# Fitting an antibody to the tryptophan face of SdhE

Let's begin with a tryptophan. It sits on a helix of our target, the FAD assembly factor SdhE from an unclassified gammaproteobacterium, and offers a broad, flat ring in a neighborhood crowded with arginines. Our binder is an antibody Fv. Everything we will see, structures and effects on binding alike, is computed rather than measured, and may be mistaken.

Here is the target: MLVDNISKLRWRCRRGMRELDSVLINFLDNFFVDLNQEEKEMFASLLELPDPDLHSFILGNKLSDNEVLVNLLKLIRSSIKSIN

And here is the starting antibody: VH: QVQLQQPGTELVKPGASVKLSCKASGYTFTRDAVHWVKQRPGQGLEWIGHIVPEDDYTNYNEKFKRMATLTVDKSSSTAYMQLSSLTSEDSAVYYCARDNKDKYKSLVYWGQGTSVTVSS VL: EIQMTQTTSSLSASLGDRVTISCRASQDIYKYLNWYQQKPDGTVKLLIYYASNLQSGVPSRFSGSGSGTDYSLTISNLEQEDIATYFCQQYKSDEFTFGGGTKLEIK

This is the structural model for those sequences.
Amino acid sequence: MLVDNISKLRWRCRRGMRELDSVLINFLDNFFVDLNQEEKEMFASLLELPDPDLHSFILGNKLSDNEVLVNLLKLIRSSIKSIN
Amino acid sequence: QVQLQQPGTELVKPGASVKLSCKASGYTFTRDAVHWVKQRPGQGLEWIGHIVPEDDYTNYNEKFKRMATLTVDKSSSTAYMQLSSLTSEDSAVYYCARDNKDKYKSLVYWGQGTSVTVSS
Amino acid sequence: EIQMTQTTSSLSASLGDRVTISCRASQDIYKYLNWYQQKPDGTVKLLIYYASNLQSGVPSRFSGSGSGTDYSLTISNLEQEDIATYFCQQYKSDEFTFGGGTKLEIK
């Protein structure tokens, strides 16, 4: 399972956009372990998105009607403070 | 100044193995991946795989997965690629290159290449 | 595997010309594409990253463009030092692939 391969997930967090990469890698390294299985799978699915979509969800204001994704985005966005 | 040092030539017999080195200097060896690229005479560039020194994560082109093994020695800042069961099809120049996490996994720095000749 | 096709394997042009080298991906690669220059002595340099960003130290006569499956590298005001082979490379998948290369010669 992809969610069991942290090194592969970390490789896929490298998008080449400094701000986006920092948020994704910080979340993976410090918060991902505390996610339930459904949330872990949603995070892996997010990494399959093209960078503009991923950027809009993570750093922008793009909304979703998927409840798991909404909750995951709240966790990711709140983790931004721990980078500073 | 970033440098990737590779030996110039290697002579190998068919069926044998060779271990190619890529000594890095001028940067922190642990964060960016080291990639290996094959080029046969008169042919194009062919990606073999990469290794991330920080966590030893490797990824291979399926074509090379059975014959290439990528490793690193962090204490000497050296990446290695072992090629096994060599044939004449493996005679080529082998480059190492370093990517850059801030430049979209681009291969920013390249070694000069090692020319491997497989001859009976 | 994502295949990268450079249909023009060899190209001749005159000094001062504007030259465009094409690269096509077998699927949408979302601008996850780099361009490299290989000089006749074997030296390889990064020219363009993420389809259109110019690498530091590369002359501004080089530019990249494209999206989806179709990408191009443009060289304006062709100079003698531009004699080289040019490769596109995708990093959309975990398995990188290069195009076959386009050899540029000066008439």

Numbering runs sequentially along each chain. Antibody residues carry the label heavy or light, and unlabeled residues belong to the target.

That tryptophan is Trp11. At the start it is surrounded by heavy Ala33, His50, Val52, Tyr57 and Lys105, together with light Phe96. Aspartates on the antibody pair with Lys8, Arg10, Arg12, Arg14 and Arg18, while light Tyr30 and Tyr32 meet Pro50 and Asp51. A script picks the mutations, and each trial is compared with the best design so far, which we call the baseline.

## The heavy-chain loops

We start with heavy Y57T+D102N, and computed binding goes down sharply. In the baseline, heavy Tyr57 lies across Ser7, Lys8 and Trp11, and heavy Asp102 forms a salt bridge with Arg18. Threonine has much less reach, and asparagine has no charge. The mutant yields no reliable model of the complex, so we cannot say which change hurts more.

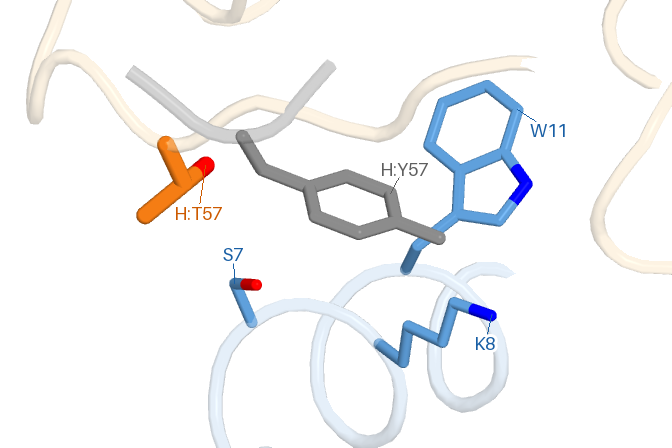
Heavy Y57T beside Ser7, Lys8 and Trp11, with the old side chain gray, the new one orange and target residues blue. Only one of the repeated predictions is pictured each time, with dashes for its possible hydrogen bonds; a bond that most other predictions lack is treated as absent in the text.

Heavy K105Y also sends computed binding far down. The lysine, in CDR-H3, rests against Trp11 and Arg14 and hydrogen-bonds to their backbone. A stiff tyrosine ring probably cannot follow the path of that slender chain or replace its amino group, though the mutant's placement is too uncertain to check.

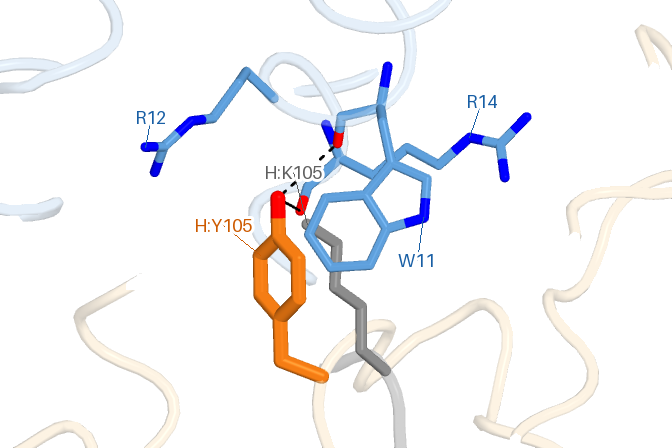
Heavy K105Y with Trp11, Arg12 and Arg14.

With heavy K101N, computed binding goes up. The lysine only grazes Arg14, Gly16 and Asp21, whereas the asparagine settles against Arg14 and makes a hydrogen bond to it. Putting a neutral amide in place of a positive charge beside an arginine plausibly eases repulsion as well. This becomes our baseline.

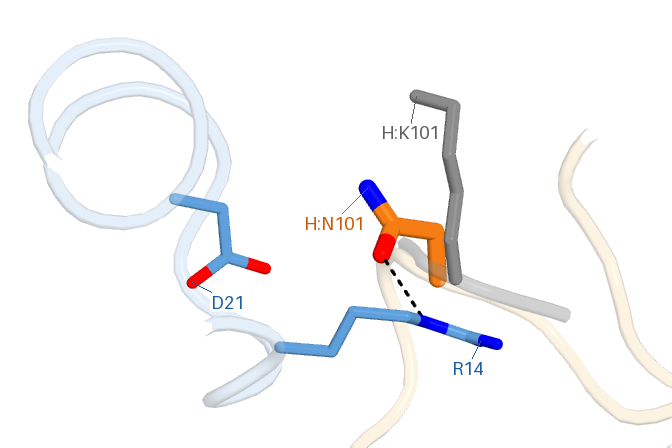
Heavy K101N near Arg14 and Asp21.

## The pocket around Trp11

Next comes heavy D32G+H50Y, and computed binding falls a long way. Heavy Asp32 has only a glancing contact with Arg14, but heavy His50 sits directly against Trp11. Tyrosine may crowd that ring, and glycine may loosen CDR-H1. No dependable bound structure emerges to test either idea.

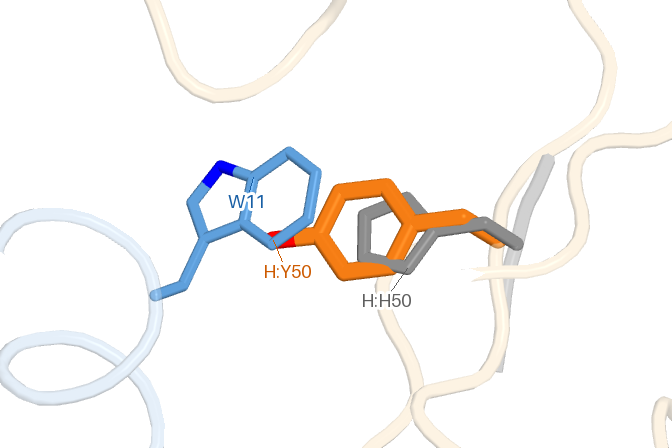
Heavy H50Y next to Trp11.

Heavy A33P+H50D brings another steep drop in computed binding. Both original residues line the Trp11 pocket. Proline constrains the backbone, and aspartate sets a charge against a largely nonpolar ring. Again the complex cannot be modelled with confidence. Heavy His50 may suit this spot in size and character, but each replacement comes with a second mutation.

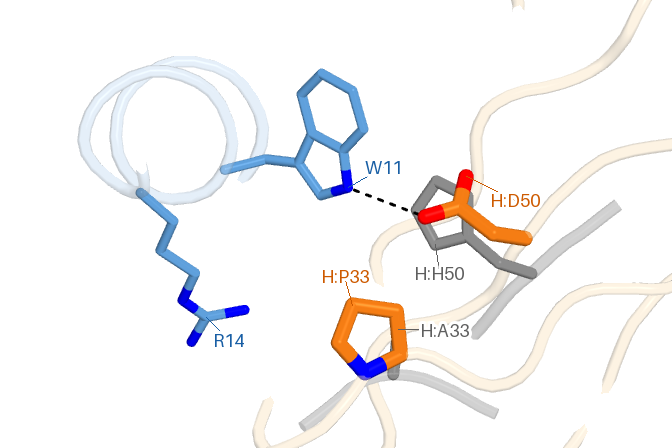
Heavy A33P+H50D with Trp11 and Arg14.

## The basic patch, from Lys8 to Arg15

Heavy Y104P raises computed binding. The tyrosine lies against Arg15 and Gly16, and the proline merely brushes them, so direct packing does not explain the gain. Nearby, though, the backbone of heavy Asn100 picks up a hydrogen bond to Arg14. Perhaps proline holds CDR-H3 in a shape that fits this stretch better. We carry it forward alongside heavy K101N.

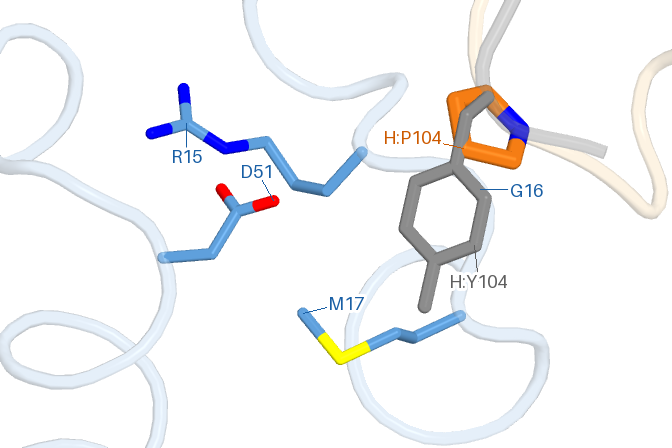
Heavy Y104P with Arg15, Gly16, Met17 and Asp51.

When heavy V52S+light D94E is tried, computed binding goes down. The serine nearly loses touch with Trp11, which the valine had packed against. Light Asp94 makes salt bridges with Lys8 and Arg12; the longer glutamate keeps the one to Arg12 but simply leans on Lys8 and Trp11. Light Phe96 also comes off Trp11. The charge is unchanged, so the extra length may be upsetting the fit, although this trial alone cannot separate the mutations.

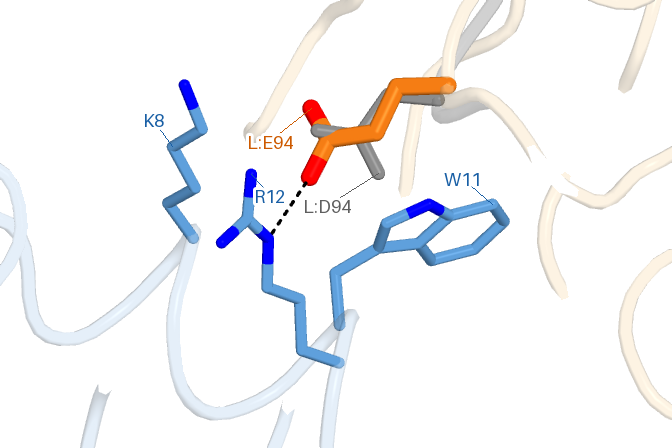
Light D94E among Lys8, Trp11 and Arg12.

For heavy P104D+light D94E, the fall in computed binding is large. An acid might seem welcome among so many arginines, but heavy Asp104 lands near Asp51, where like charges should repel. Light Glu94 now touches Lys8 and Trp11 without forming any salt bridge. The hydrogen bonds from heavy Asn100 to Arg14 and from light Tyr32 to Arg15 disappear too. Either mutation could contribute, and we keep neither.

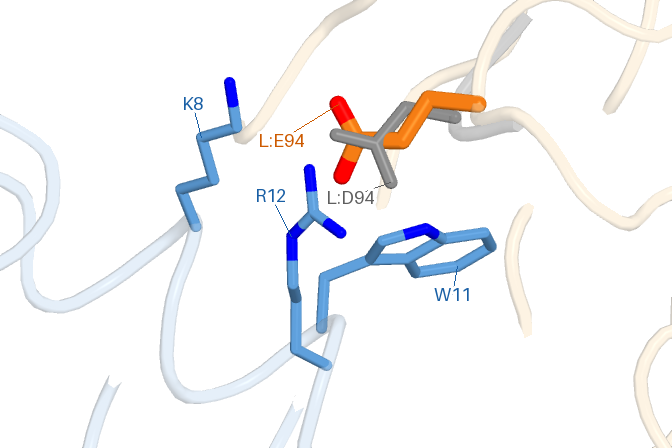
Light D94E with Lys8, Trp11 and Arg12.

## The rim: CDR-H2 and the light chain

Heavy Y57S, on its own, takes computed binding down sharply. Where the tyrosine spans Ser7, Lys8 and Trp11, serine scarcely reaches Ser7. Its neighbors suffer as well: heavy Val52 leaves Trp11, and heavy Asp55 loses its hydrogen bond to Ser7. A new contact between heavy His35 and Trp11 evidently does not compensate. This position appears to need enough side chain to cover the helix.

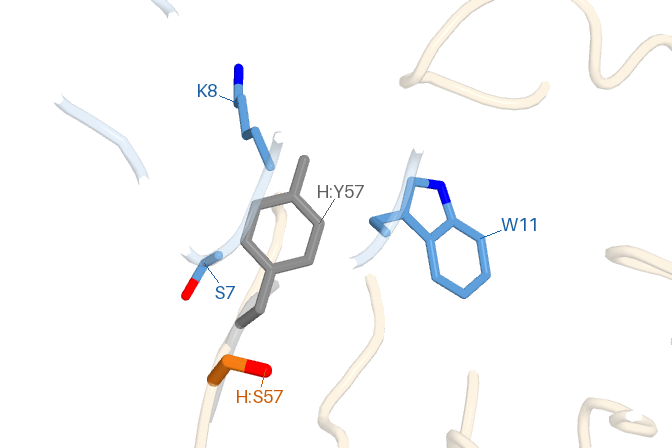
Heavy Y57S facing Ser7, Lys8 and Trp11.

Light Y32F removes just a hydroxyl group, yet computed binding plunges. The tyrosine hydrogen-bonds to Arg15 and to both the side chain and backbone of Asp51. Phenylalanine still rests on Asp51 but makes none of those bonds. A hydroxyl can both donate and accept, which likely explains why it serves so well between a base and an acid.

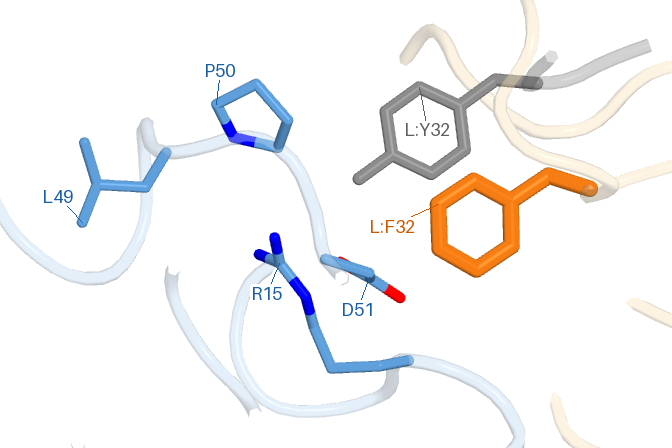
Light Y32F with Arg15, Leu49, Pro50 and Asp51.

Now heavy V52S comes alone, and computed binding stays about level. Contact with Trp11 fades as before. Heavy Pro104 moves onto Arg14 and Arg15, while heavy Lys105 lets go of Arg14. The valine's packing seems dispensable, which points to light D94E, alone or in combination, as the trouble in their earlier pairing. The baseline stands.

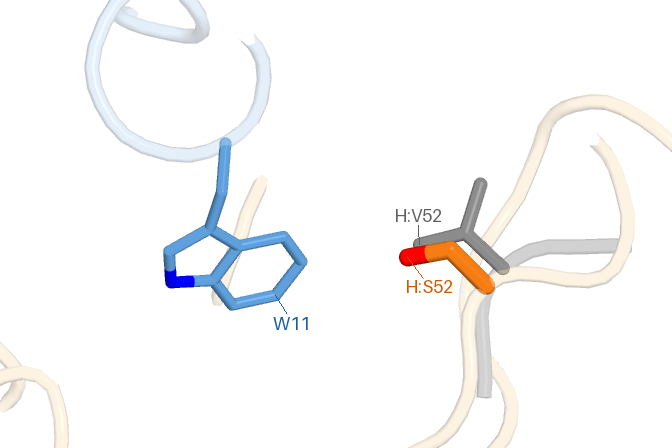
Heavy V52S beside Trp11.

Heavy D55W+light Y50H lowers computed binding greatly. Heavy Asp55 provides a hydrogen bond to Ser7 and a salt bridge to Arg10, and tryptophan trades these for packing on Arg10 and Trp11. Light Tyr50 only skims Asp51 and Pro52, and histidine makes no lasting contact. Elsewhere, heavy Asp32 gains a salt bridge to Arg14, but light Tyr32 loses its bond to Arg15. Giving up heavy Asp55 is a plausible cause, though not an isolated one.

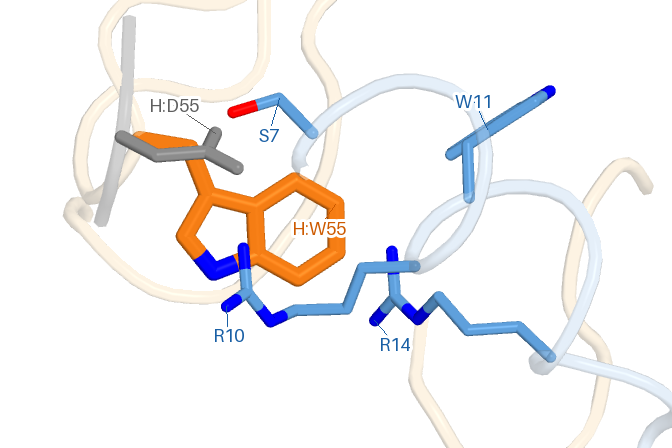
Heavy D55W with Ser7, Arg10, Trp11 and Arg14.

With heavy Y57P, computed binding again goes far down. Proline touches Ser7 but no longer covers Lys8 or Trp11, and the bond from heavy Asp55 to Ser7 breaks. As with serine, short reach is the likely problem, perhaps compounded by a constrained backbone.

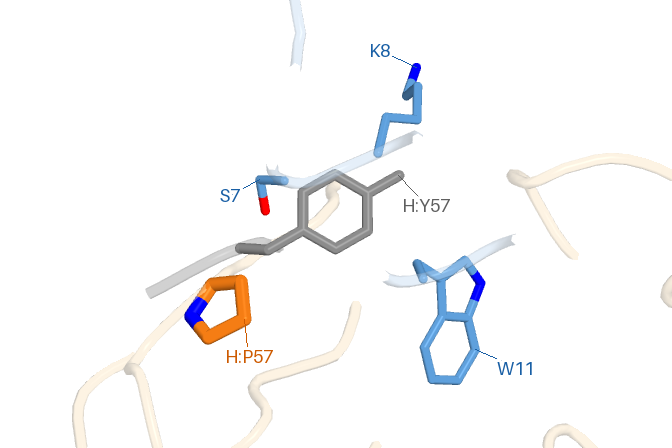
Heavy Y57P against Ser7, Lys8 and Trp11.

Heavy Y57M leaves computed binding essentially unchanged. Methionine covers Ser7, Lys8 and Trp11, just as tyrosine does. Lys8 changes partners, losing its salt bridge with light Asp94 and gaining a hydrogen bond from heavy Asn59. Taken together, the variants suggest that length and nonpolar surface matter here more than an aromatic ring. With nothing gained, tyrosine stays.

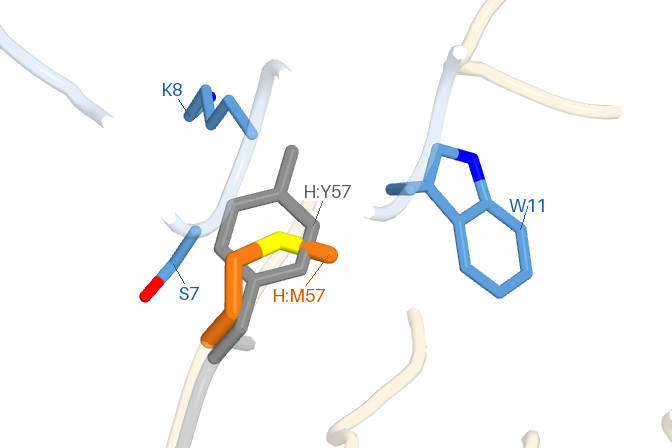
Heavy Y57M with Ser7, Lys8 and Trp11.

## Around Arg14 and Gly16

After heavy K103N, computed binding hardly moves. The lysine is only in fleeting contact with Arg14 and Gly16, and the asparagine has no consistent partner. Arg14 gains contacts with heavy Asp32 and Pro104 and loses those with heavy Asn100 and Lys105. Unlike at heavy position 101, this swap gives the new side chain no hydrogen bond, and it is not retained.

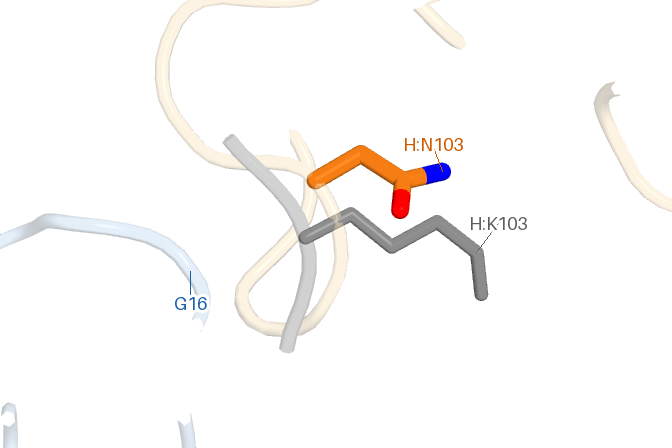
Heavy K103N near Gly16.

Under heavy F29S+V52S, computed binding goes up. Neither phenylalanine nor serine at heavy position 29 holds a contact with the target, and heavy Ser52 again just grazes Trp11. The backbone of heavy Arg31, however, gains a hydrogen bond to Arg14, and heavy Pro104 closes onto Arg14 and Arg15 as heavy Lys105 releases Arg14. Since heavy V52S alone is neutral, heavy F29S probably helps indirectly by letting CDR-H1 shift, though it is never tested by itself. Both mutations join the baseline.

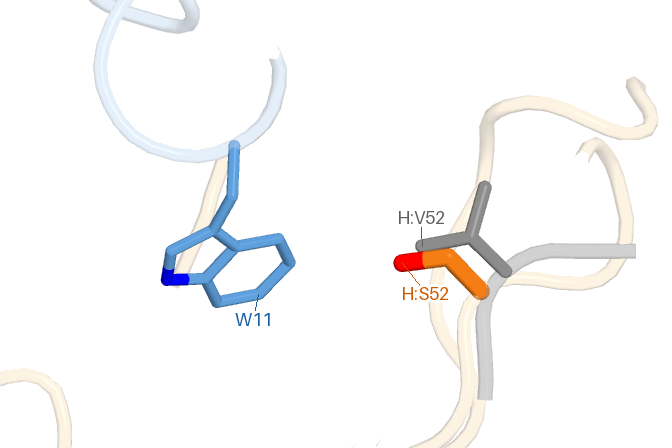
Heavy V52S with Trp11.

Heavy P104F drives computed binding steeply down. The proline by now nestles against Arg14, Arg15 and Gly16. Phenylalanine instead lies on Trp11 and Arg14, and the salt bridge from heavy Asp99 to Arg14 is lost. The original tyrosine is just as bulky, so size alone is a poor explanation. More likely this ring settles in a disruptive place while the loop loses proline's restraint.

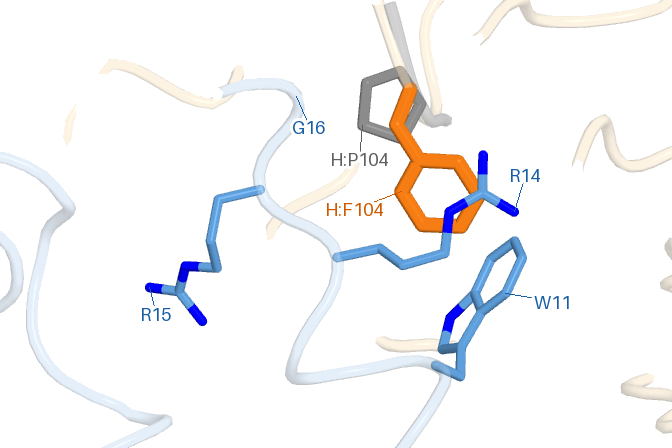
Heavy P104F among Trp11, Arg14, Arg15 and Gly16.

## What SdhE asks of a binder

The best design overall carries heavy F29S+V52S+K101N+Y104P, with the light chain unchanged. Its computed binding is far above that of the starting antibody, and its interface is predicted with confidence.

Here is its sequence: VH: QVQLQQPGTELVKPGASVKLSCKASGYTSTRDAVHWVKQRPGQGLEWIGHISPEDDYTNYNEKFKRMATLTVDKSSSTAYMQLSSLTSEDSAVYYCARDNNDKPKSLVYWGQGTSVTVSS VL: EIQMTQTTSSLSASLGDRVTISCRASQDIYKYLNWYQQKPDGTVKLLIYYASNLQSGVPSRFSGSGSGTDYSLTISNLEQEDIATYFCQQYKSDEFTFGGGTKLEIK

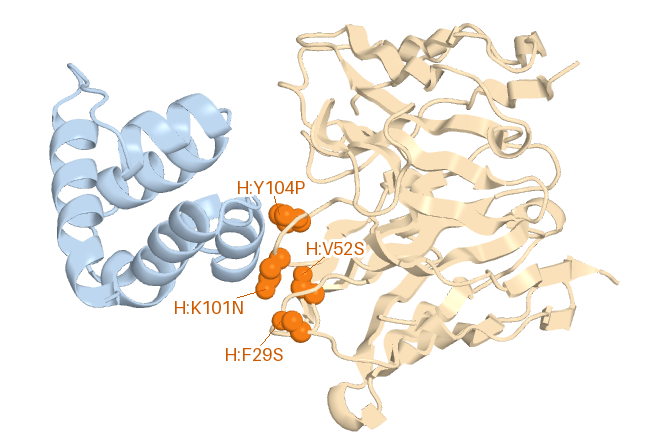
The whole final complex, with the target pale blue, the antibody pale orange and side chains that differ from the start as orange spheres.

The predictions favor keeping Trp11 enclosed by heavy Ala33, His50 and Lys105 and light Phe96. Heavy position 57 needs a long side chain, tyrosine or methionine, that stretches over Ser7, Lys8 and Trp11. Heavy position 52 can be small.

Around that core, they favor precisely placed polar groups: heavy Asp55 at Ser7 and Arg10, heavy Asp99 at Arg14, light Asp94 at Lys8 and Arg12, and the hydroxyl of light Tyr32 between Arg15 and Asp51. Arg14 rewards attention, since every rise in computed binding coincides with a new hydrogen bond to it, from side chain or backbone. In the adjoining loop, asparagine is preferred at heavy position 101 and proline at heavy position 104.

They argue against short side chains at heavy position 57, tyrosine at heavy position 105, phenylalanine at heavy position 104 and stripping the hydroxyl from light Tyr32. With less certainty, because these changes come in pairs, they also warn against replacing heavy His50 or Asp55, lengthening light Asp94, and bringing an acid close to Asp51.